Researcher: The target is the N-terminal domain of a PadR-type transcription regulator from Clostridium, and the binder is a 77-residue minibinder.
Target sequence: MEDKYKPLTESTYYVMTAFLYEKHGYAIKMFLEDKTHGRISLGPGTLYGIINKLNEKNYLTPIEDDENDKRNSYELTDEGKEVLKNEYERIKEIYTFGERFIGKKL
Starting binder sequence: SFRAKLEKHGDALRELAGGDEWIQEAIIVALEQAEKENATTKSEARKQFLNFFSSSAPNFDYMVDEGFEIYQLAKAQ

Modelled complex:
Amino acid sequence: MEDKYKPLTESTYYVMTAFLYEKHGYAIKMFLEDKTHGRISLGPGTLYGIINKLNEKNYLTPIEDDENDKRNSYELTDEGKEVLKNEYERIKEIYTFGERFIGKKL
Amino acid sequence: SFRAKLEKHGDALRELAGGDEWIQEAIIVALEQAEKENATTKSEARKQFLNFFSSSAPNFDYMVDEGFEIYQLAKAQ
């Protein structure tokens, strides 16, 4: 049984989210830098390490993307999408708790 | 370590990356991974470049050719 209550690391969460829109490591890097205004800036080693781990867990699967852009490309599996969705819902619960109780005192 | 051997060729790696630090690190990571997988041919090493670079890019073949030469020099150390 999968431990769906184990948090993802922040970098893994962002990388999996980016894979909803992009298919290869360089595009993931560009997407995250653009959408987070530079706050999430992943080096190639970290990015490759995350991609490889997600592939090992069957959260990503290799694909043939585009005849004109021949690089190692991936997409989220159904399992990967479910893991990402569960983590998003977990973070929403954390945010809602903070919104209700932290803002009143800070 | 193999990275340390590659970094002795740092000027060549920087030139190959056009001075771009991210690209230089990506080349190093590709060559480290090729060594970890015991690549002995250019074709075997080429697969690791595809993690970061498109084979459709005009400079791709040059990057692989020169990168593999550096790989061979580093392995011979």
How does the starting design sit?

Modeller: Its second and third helices, and the loop after them, lie against the target. On helix 2, Trp22 covers the target's Tyr26, Lys29, Gly43 and Pro44, and its side chain hydrogen-bonds to the backbone of Leu42. Glu25 and Ala26 rest on Pro44, and Gln33 on Tyr48. On helix 3, Asn51 and Phe52 meet Tyr48, and Phe52 also reaches Pro44. Leu50 and the loop serines 54 and 55 face the target's polar stretch from Asp69 to Asn72. Every verdict on binding here is read from a computed score of the interface; the structures are modelled too, and nothing is measured.

Researcher: The first variant puts tryptophan in place of Phe52 and arginine in place of Ser56. What happens?

Modeller: It is predicted to bind much more weakly, so the start remains the running best. Phe52 sits on Pro44 and Tyr48, while Ser56 only grazes the loop around Asp69. The variant's modelled complex is too uncertain to read new contacts. Tryptophan may be too large for the space phenylalanine fills, but the two swaps are not separated.

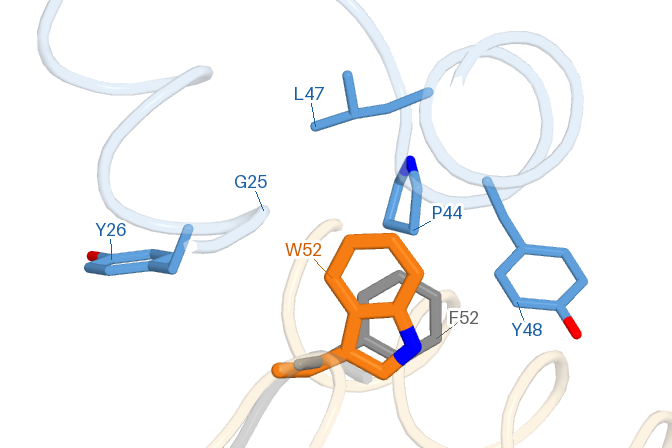
Tryptophan (orange) in place of the binder's Phe52 (gray), with target residues Gly25, Tyr26, Pro44, Leu47 and Tyr48 in blue. In every panel, a dashed line is a polar contact in that particular model; the discussion ignores those that don't recur across predictions.

Researcher: Next, arginine in place of Glu25 and asparagine in place of Gln33, both on helix 2.

Modeller: Computed binding goes down sharply, and neither swap is kept. Glu25 lies along Pro44 and Gln33 along Tyr48 in the running best; the variant has no reliable placement on the target. Asparagine is shorter than glutamine and may reach Tyr48 less well, though the arginine could equally be to blame.

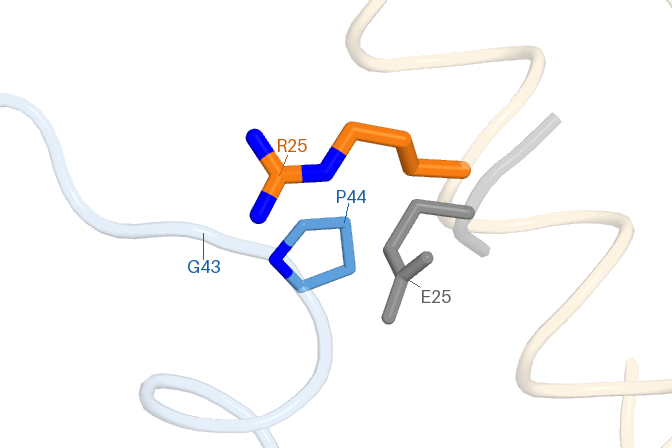
Arginine in place of the binder's Glu25, near target residues Gly43 and Pro44.

Researcher: What about phenylalanine in place of Trp22, together with tryptophan in place of Glu25?

Modeller: This variant comes out far behind in the prediction, and the start still stands. Trp22 has the broadest contact in the design, plus its hydrogen bond to the backbone of Leu42. Phenylalanine is smaller and cannot make that side-chain bond, which probably hurts. Tryptophan at 25 adds bulk near Pro44, so the blame stays shared, and the modelled pose is too unsure to settle it.

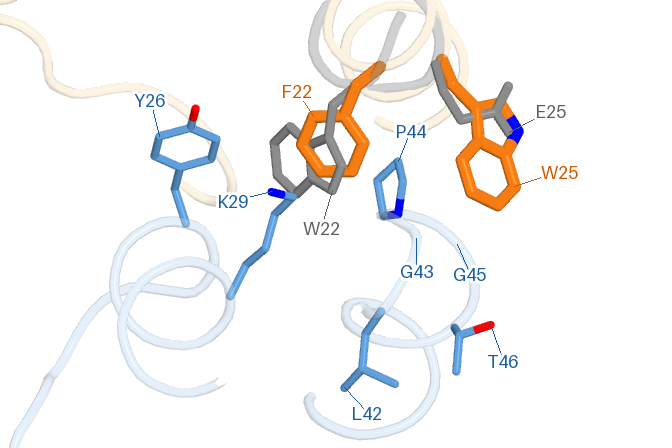
Phenylalanine in place of the binder's Trp22 and tryptophan in place of Glu25, with target residues Tyr26, Lys29, Leu42, Gly43, Pro44, Gly45 and Thr46.

Researcher: Now a single swap on helix 3: valine in place of Asn51.

Modeller: Predicted affinity increases, and this variant becomes the running best. Asn51 touches Tyr48 and hydrogen-bonds to Asn72. Valine gives up that bond but stays on Tyr48, and its backbone now bonds with the backbone of Gly25. The whole pose shifts: Trp22 gains Leu47 and Val29 gains Tyr48, while Ser54 loses its bond to Asp69. A nonpolar side chain probably suits the ring of Tyr48 better than a polar one.

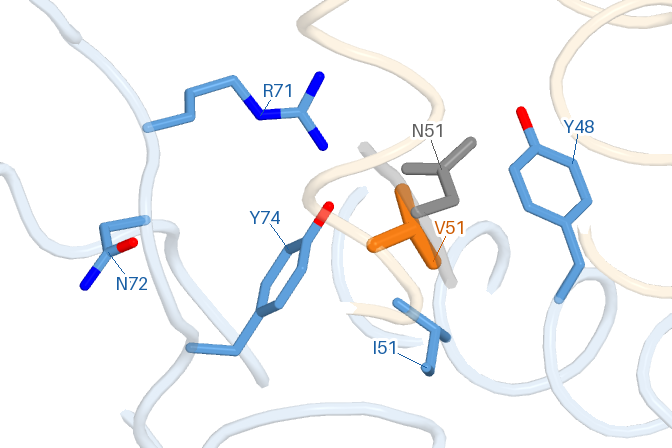
Valine in place of the binder's Asn51, with target residues Tyr48, Ile51, Arg71, Asn72 and Tyr74.

Researcher: Histidine in place of Arg46 and glutamate in place of Lys47 come next, at the edge of helix 3.

Modeller: Computed binding is essentially unchanged, so the running best keeps Arg46 and Lys47. Arg46 forms a salt bridge with the target's Asp69, and histidine has no lasting contact. Lys47 has none to begin with, and glutamate only brushes Arg71. The salt bridge may be worth little at this edge, unless the second swap offsets its loss.

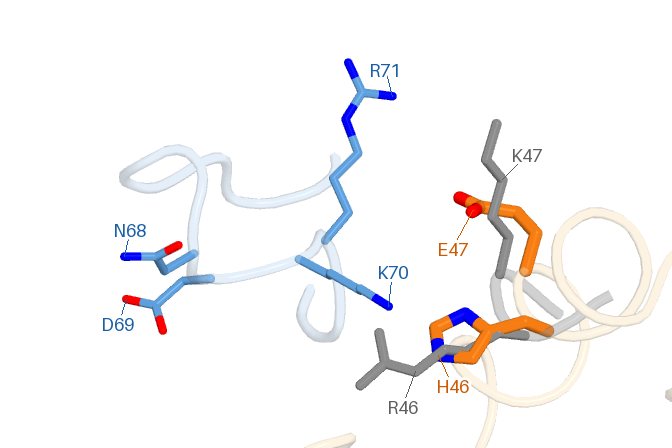
Histidine in place of the binder's Arg46 and glutamate in place of Lys47, with target residues Asn68, Asp69, Lys70 and Arg71.

Researcher: Then phenylalanine in place of Ala26, with serine in place of Phe52.

Modeller: The pair is predicted to weaken binding severely, and it is dropped. Ala26 is a small residue against Pro44; Phe52 covers Pro44 and Tyr48, and its backbone bonds with that of Tyr26. No trustworthy contacts can be read afterwards. Serine is too small and polar to replace an aromatic ring, a likely part of the loss, but the added bulk at 26 could matter as much.

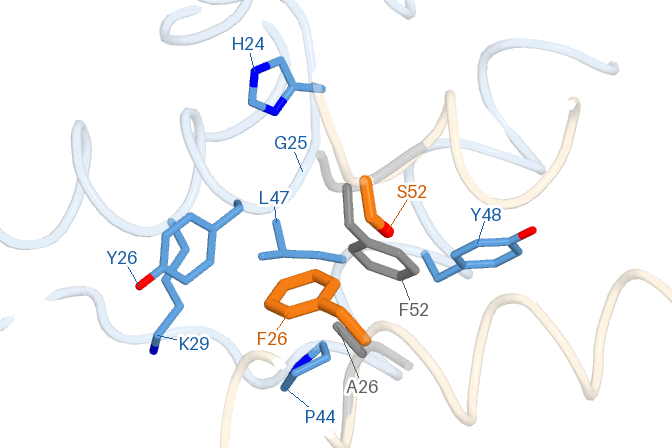
Serine in place of the binder's Phe52 and phenylalanine in place of Ala26, with target residues His24, Gly25, Tyr26, Lys29, Pro44, Leu47 and Tyr48.

Researcher: Ala26 again, this time alone, with glycine in its place?

Modeller: This one comes out behind in the prediction, plainly though not drastically, and alanine stays. Glycine leaves only a faint contact with Pro44. The missing methyl group is the likely reason; glycine also tends to loosen helices.

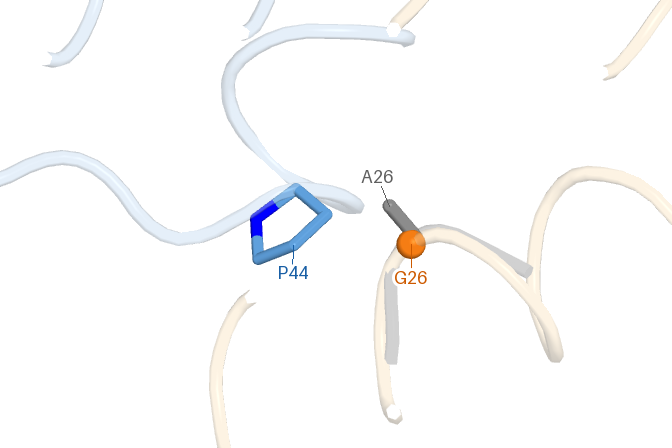
Glycine in place of the binder's Ala26, beside the target's Pro44.

Researcher: The next variant has arginine in place of Ile23 and alanine in place of Val51.

Modeller: Predicted affinity decreases greatly, leaving the running best as it is. Ile23 rests on Tyr26 and Val51 on Tyr48, and the variant yields no dependable pose. Arginine brings charge to a nonpolar contact, while alanine offers less surface to Tyr48. Either could contribute, and the test cannot divide them.

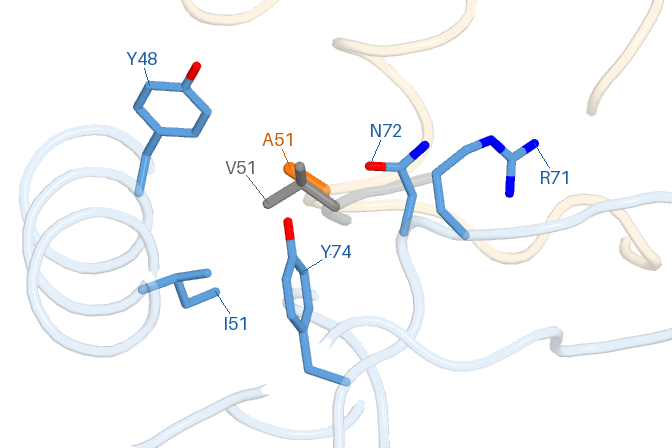
Alanine in place of the binder's Val51, with target residues Tyr48, Ile51, Arg71, Asn72 and Tyr74.

Researcher: Valine in place of Gln48, by itself. Gln48 only skims Tyr48 in the current model.

Modeller: It is predicted to bind far more weakly, so glutamine stays. Oddly, valine sits more firmly on Tyr48, and Val29 gains Gly45. Against that, Trp22 loses Leu47 and Ser55 loses its hydrogen bond to Asn72. Losing a polar side chain here may matter, but these contacts do not fully explain so large a drop.

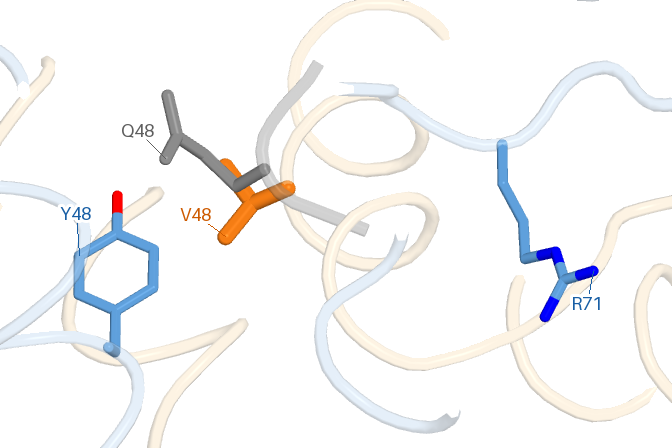
Valine in place of the binder's Gln48, with target residues Tyr48 and Arg71.

Researcher: Isoleucine in place of both Val51 and Phe52?

Modeller: Computed binding falls steeply, and neither isoleucine is carried forward. The neighbours both touch Tyr48, and Phe52 also covers Pro44. With the new pose unresolved, the clearest suspicion is the loss of the aromatic ring at 52, though the extra bulk at 51 is not excluded.

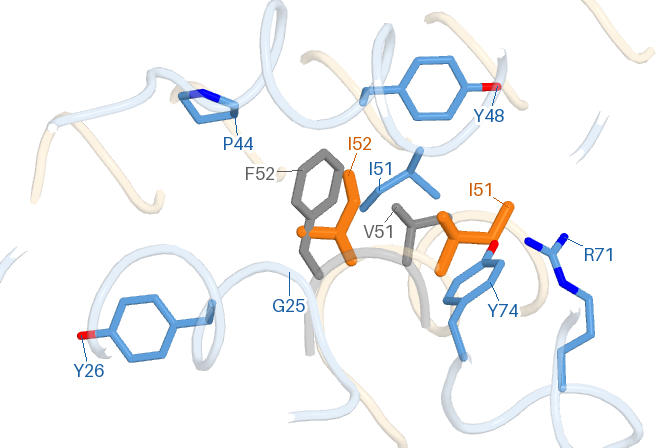
Isoleucine in place of the binder's Phe52 and Val51, laid onto the earlier design's pose, with target residues Gly25, Tyr26, Pro44, Tyr48, Ile51, Arg71 and Tyr74.

Researcher: And methionine in place of Val51, with nothing else changed?

Modeller: Predicted affinity decreases, and valine holds its place. Methionine keeps the backbone bond with Gly25 and the contact with Tyr48, and even reaches Ile51 and Tyr74. Yet Ser55 loses its bond to Asn72. More contact is not a gain here; the longer side chain may fit less neatly.

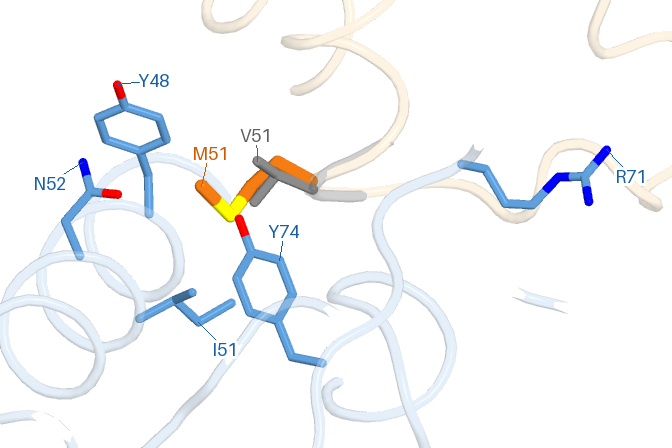
Methionine in place of the binder's Val51, with target residues Tyr48, Ile51, Asn52, Arg71 and Tyr74.

Researcher: Next, aspartate in place of Gln33, along with asparagine in place of Val51.

Modeller: The variant falls far behind in the prediction and is set aside. Gln33 both touches and hydrogen-bonds to Tyr48, and Val51 touches the same ring. Aspartate is shorter and charged, and asparagine is polar where valine is not. Both may suit Tyr48 poorly, but the model gives no firm pose to check.

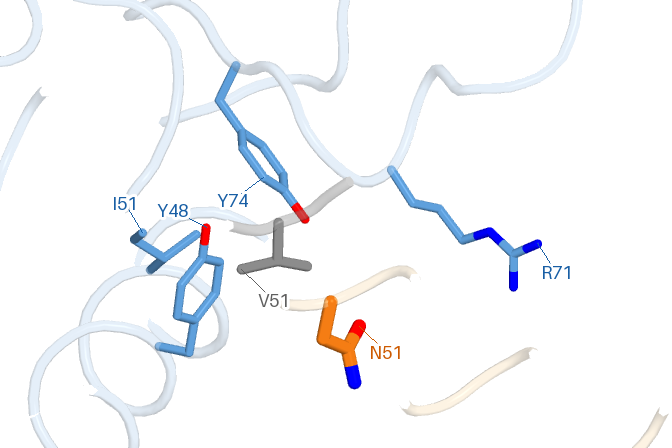
Asparagine in place of the binder's Val51, with target residues Tyr48, Ile51, Arg71 and Tyr74.

Researcher: Lysine in place of Glu15 on helix 1, and lysine in place of Arg46?

Modeller: This pair is predicted to strengthen binding, and both lysines join the running best. Residue 15 has no steady contact with the target before or after. Lys46 keeps a positive charge but only lightly meets Asp69, without the salt bridge. Trp22 gains Gly43 and Phe53 gains Tyr26, while Ser55 loses its bond to Asn72. The contacts do not show which lysine helps.

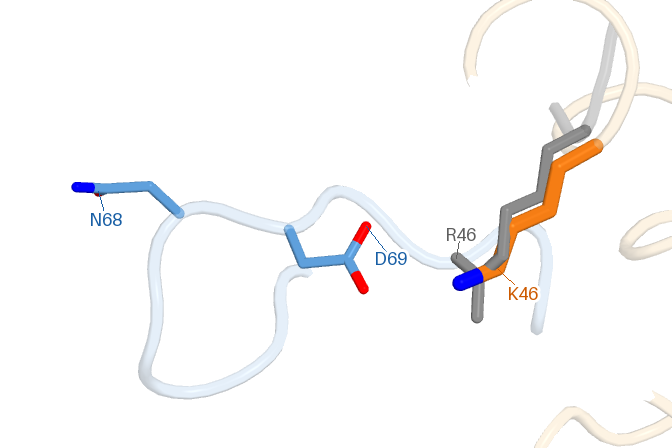
Lysine in place of the binder's Arg46, with target residues Asn68 and Asp69.

Researcher: Back on helix 2: alanine in place of Ile23 and aspartate in place of Ala26.

Modeller: Binding is predicted to be much weaker, so Ile23 and Ala26 remain. They rest on Tyr26 and Pro44, and the variant's placement cannot be trusted. Alanine trims the nonpolar surface and aspartate adds charge. Both look unfavorable, with their shares unknown.

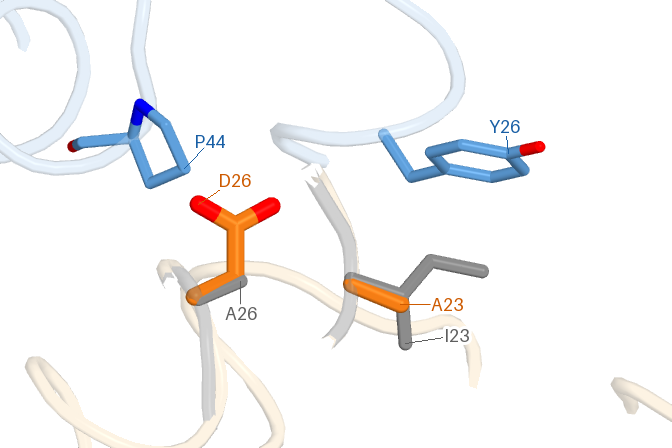
Aspartate in place of the binder's Ala26 and alanine in place of Ile23, laid onto the earlier design's pose, with target residues Tyr26 and Pro44.

Researcher: Alanine in place of Gln48, with asparagine in place of Val51?

Modeller: Again a large predicted loss, and the running best is unchanged. Gln48 now hydrogen-bonds to Tyr48, and alanine touches nothing steadily. Asn51 still meets Tyr48 and bonds to Asn72, but the backbone bond with Gly25 goes. Trp22 loses Leu47, and Ile23 and Phe53 both lose Tyr26. Alanine cannot replace glutamine's hydrogen bond, which is probably one part of a wider loosening.

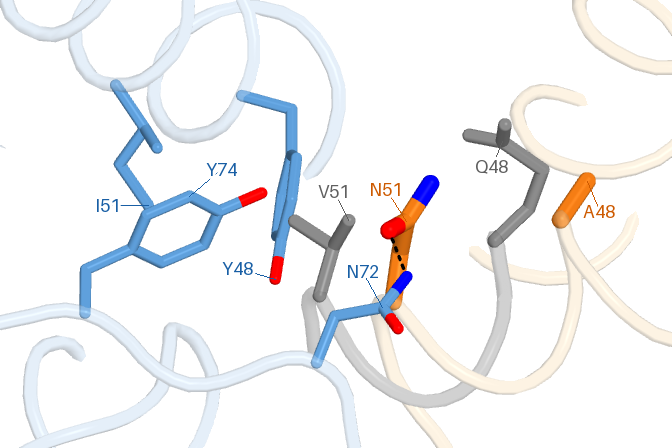
Asparagine in place of the binder's Val51 and alanine in place of Gln48, with target residues Tyr48, Ile51, Asn72 and Tyr74.

Researcher: Now glycine in place of Asn38, in a loop, and serine in place of Leu50.

Modeller: The variant comes out ahead in the prediction, and both swaps are carried forward. Residue 38 meets nothing on the target either way. Leu50 lightly touches His24 and the stretch from Lys70 to Ser73; serine keeps faint contact with His24, Arg71 and Asn72. A small polar residue may suit these mostly polar neighbours, but the contacts barely account for the gain, and glycine's share is unknown.

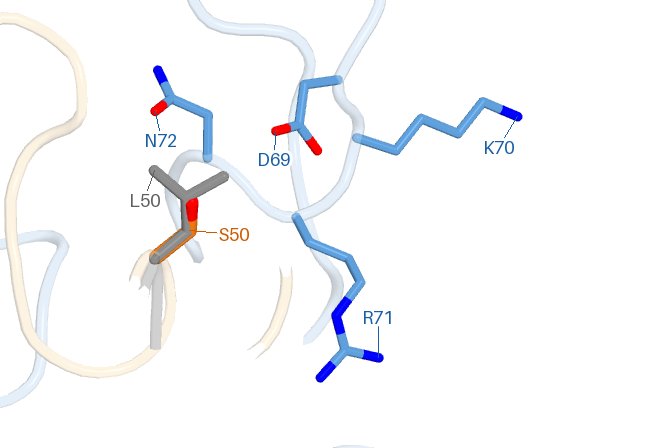
Serine in place of the binder's Leu50, with target residues Asp69, Lys70, Arg71 and Asn72.

Researcher: Finally, leucine in place of Phe52 and glutamate in place of Ser55.

Modeller: Computed binding drops heavily, and neither swap is kept. Leu52 holds the backbone bond with Tyr26, stays on Pro44 and Tyr48, and adds Leu47. Glu55 lies against Asn72 but loses the hydrogen bonds Ser55 makes to it. Val51's bond with Gly25 and Phe53's contact with Tyr26 also vanish. Leucine's lack of an aromatic ring may matter, though the glutamate is an equal suspect.

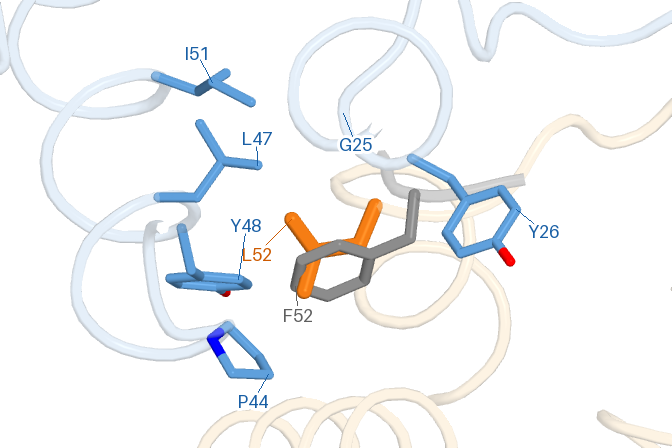
Leucine in place of the binder's Phe52, with target residues Gly25, Tyr26, Pro44, Leu47, Tyr48 and Ile51.

Researcher: Which design stands at the end?

Modeller: The one with Lys15, Gly38, Lys46, Ser50 and Val51, predicted to bind much more tightly than the start.
Final binder sequence: SFRAKLEKHGDALRKLAGGDEWIQEAIIVALEQAEKEGATTKSEAKKQFSVFFSSSAPNFDYMVDEGFEIYQLAKAQ

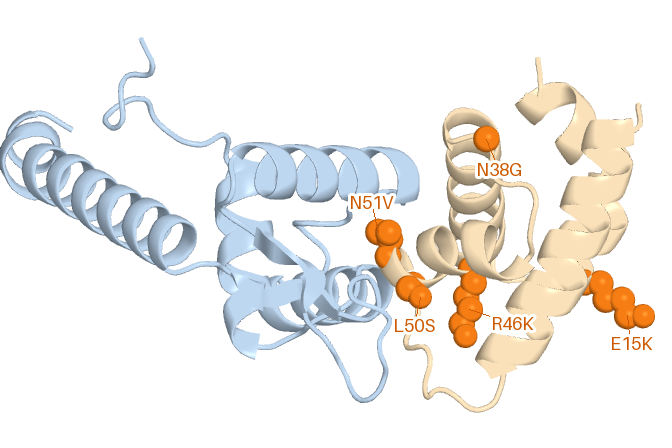
The whole final complex, with the target in pale blue, the binder in pale orange, and the side chains that differ from the start as orange spheres.

Researcher: So what does this target want from a binder?

Modeller: The predictions favor a mostly nonpolar face over Tyr26, Pro44 and Tyr48, with a few well-placed polar groups. At 51, they favor valine: asparagine and methionine each do worse in single-swap comparisons. At 26, they favor alanine over glycine, and larger or charged residues fare badly in pairs. At 48, glutamine is preferred to valine, even though valine makes more contact.

Other lessons are less certain, because the swaps came in pairs. Phe52 looks important, since every variant replacing it loses heavily. Trp22, Ile23 and Gln33 also seem worth keeping, as does Ser55 for its bonds to Asn72. Near Asp69, a salt bridge seems unnecessary, and at 50 a small polar residue is acceptable. The things to avoid are charge or lost surface against Tyr26 and Pro44, and judging a swap by its contact alone.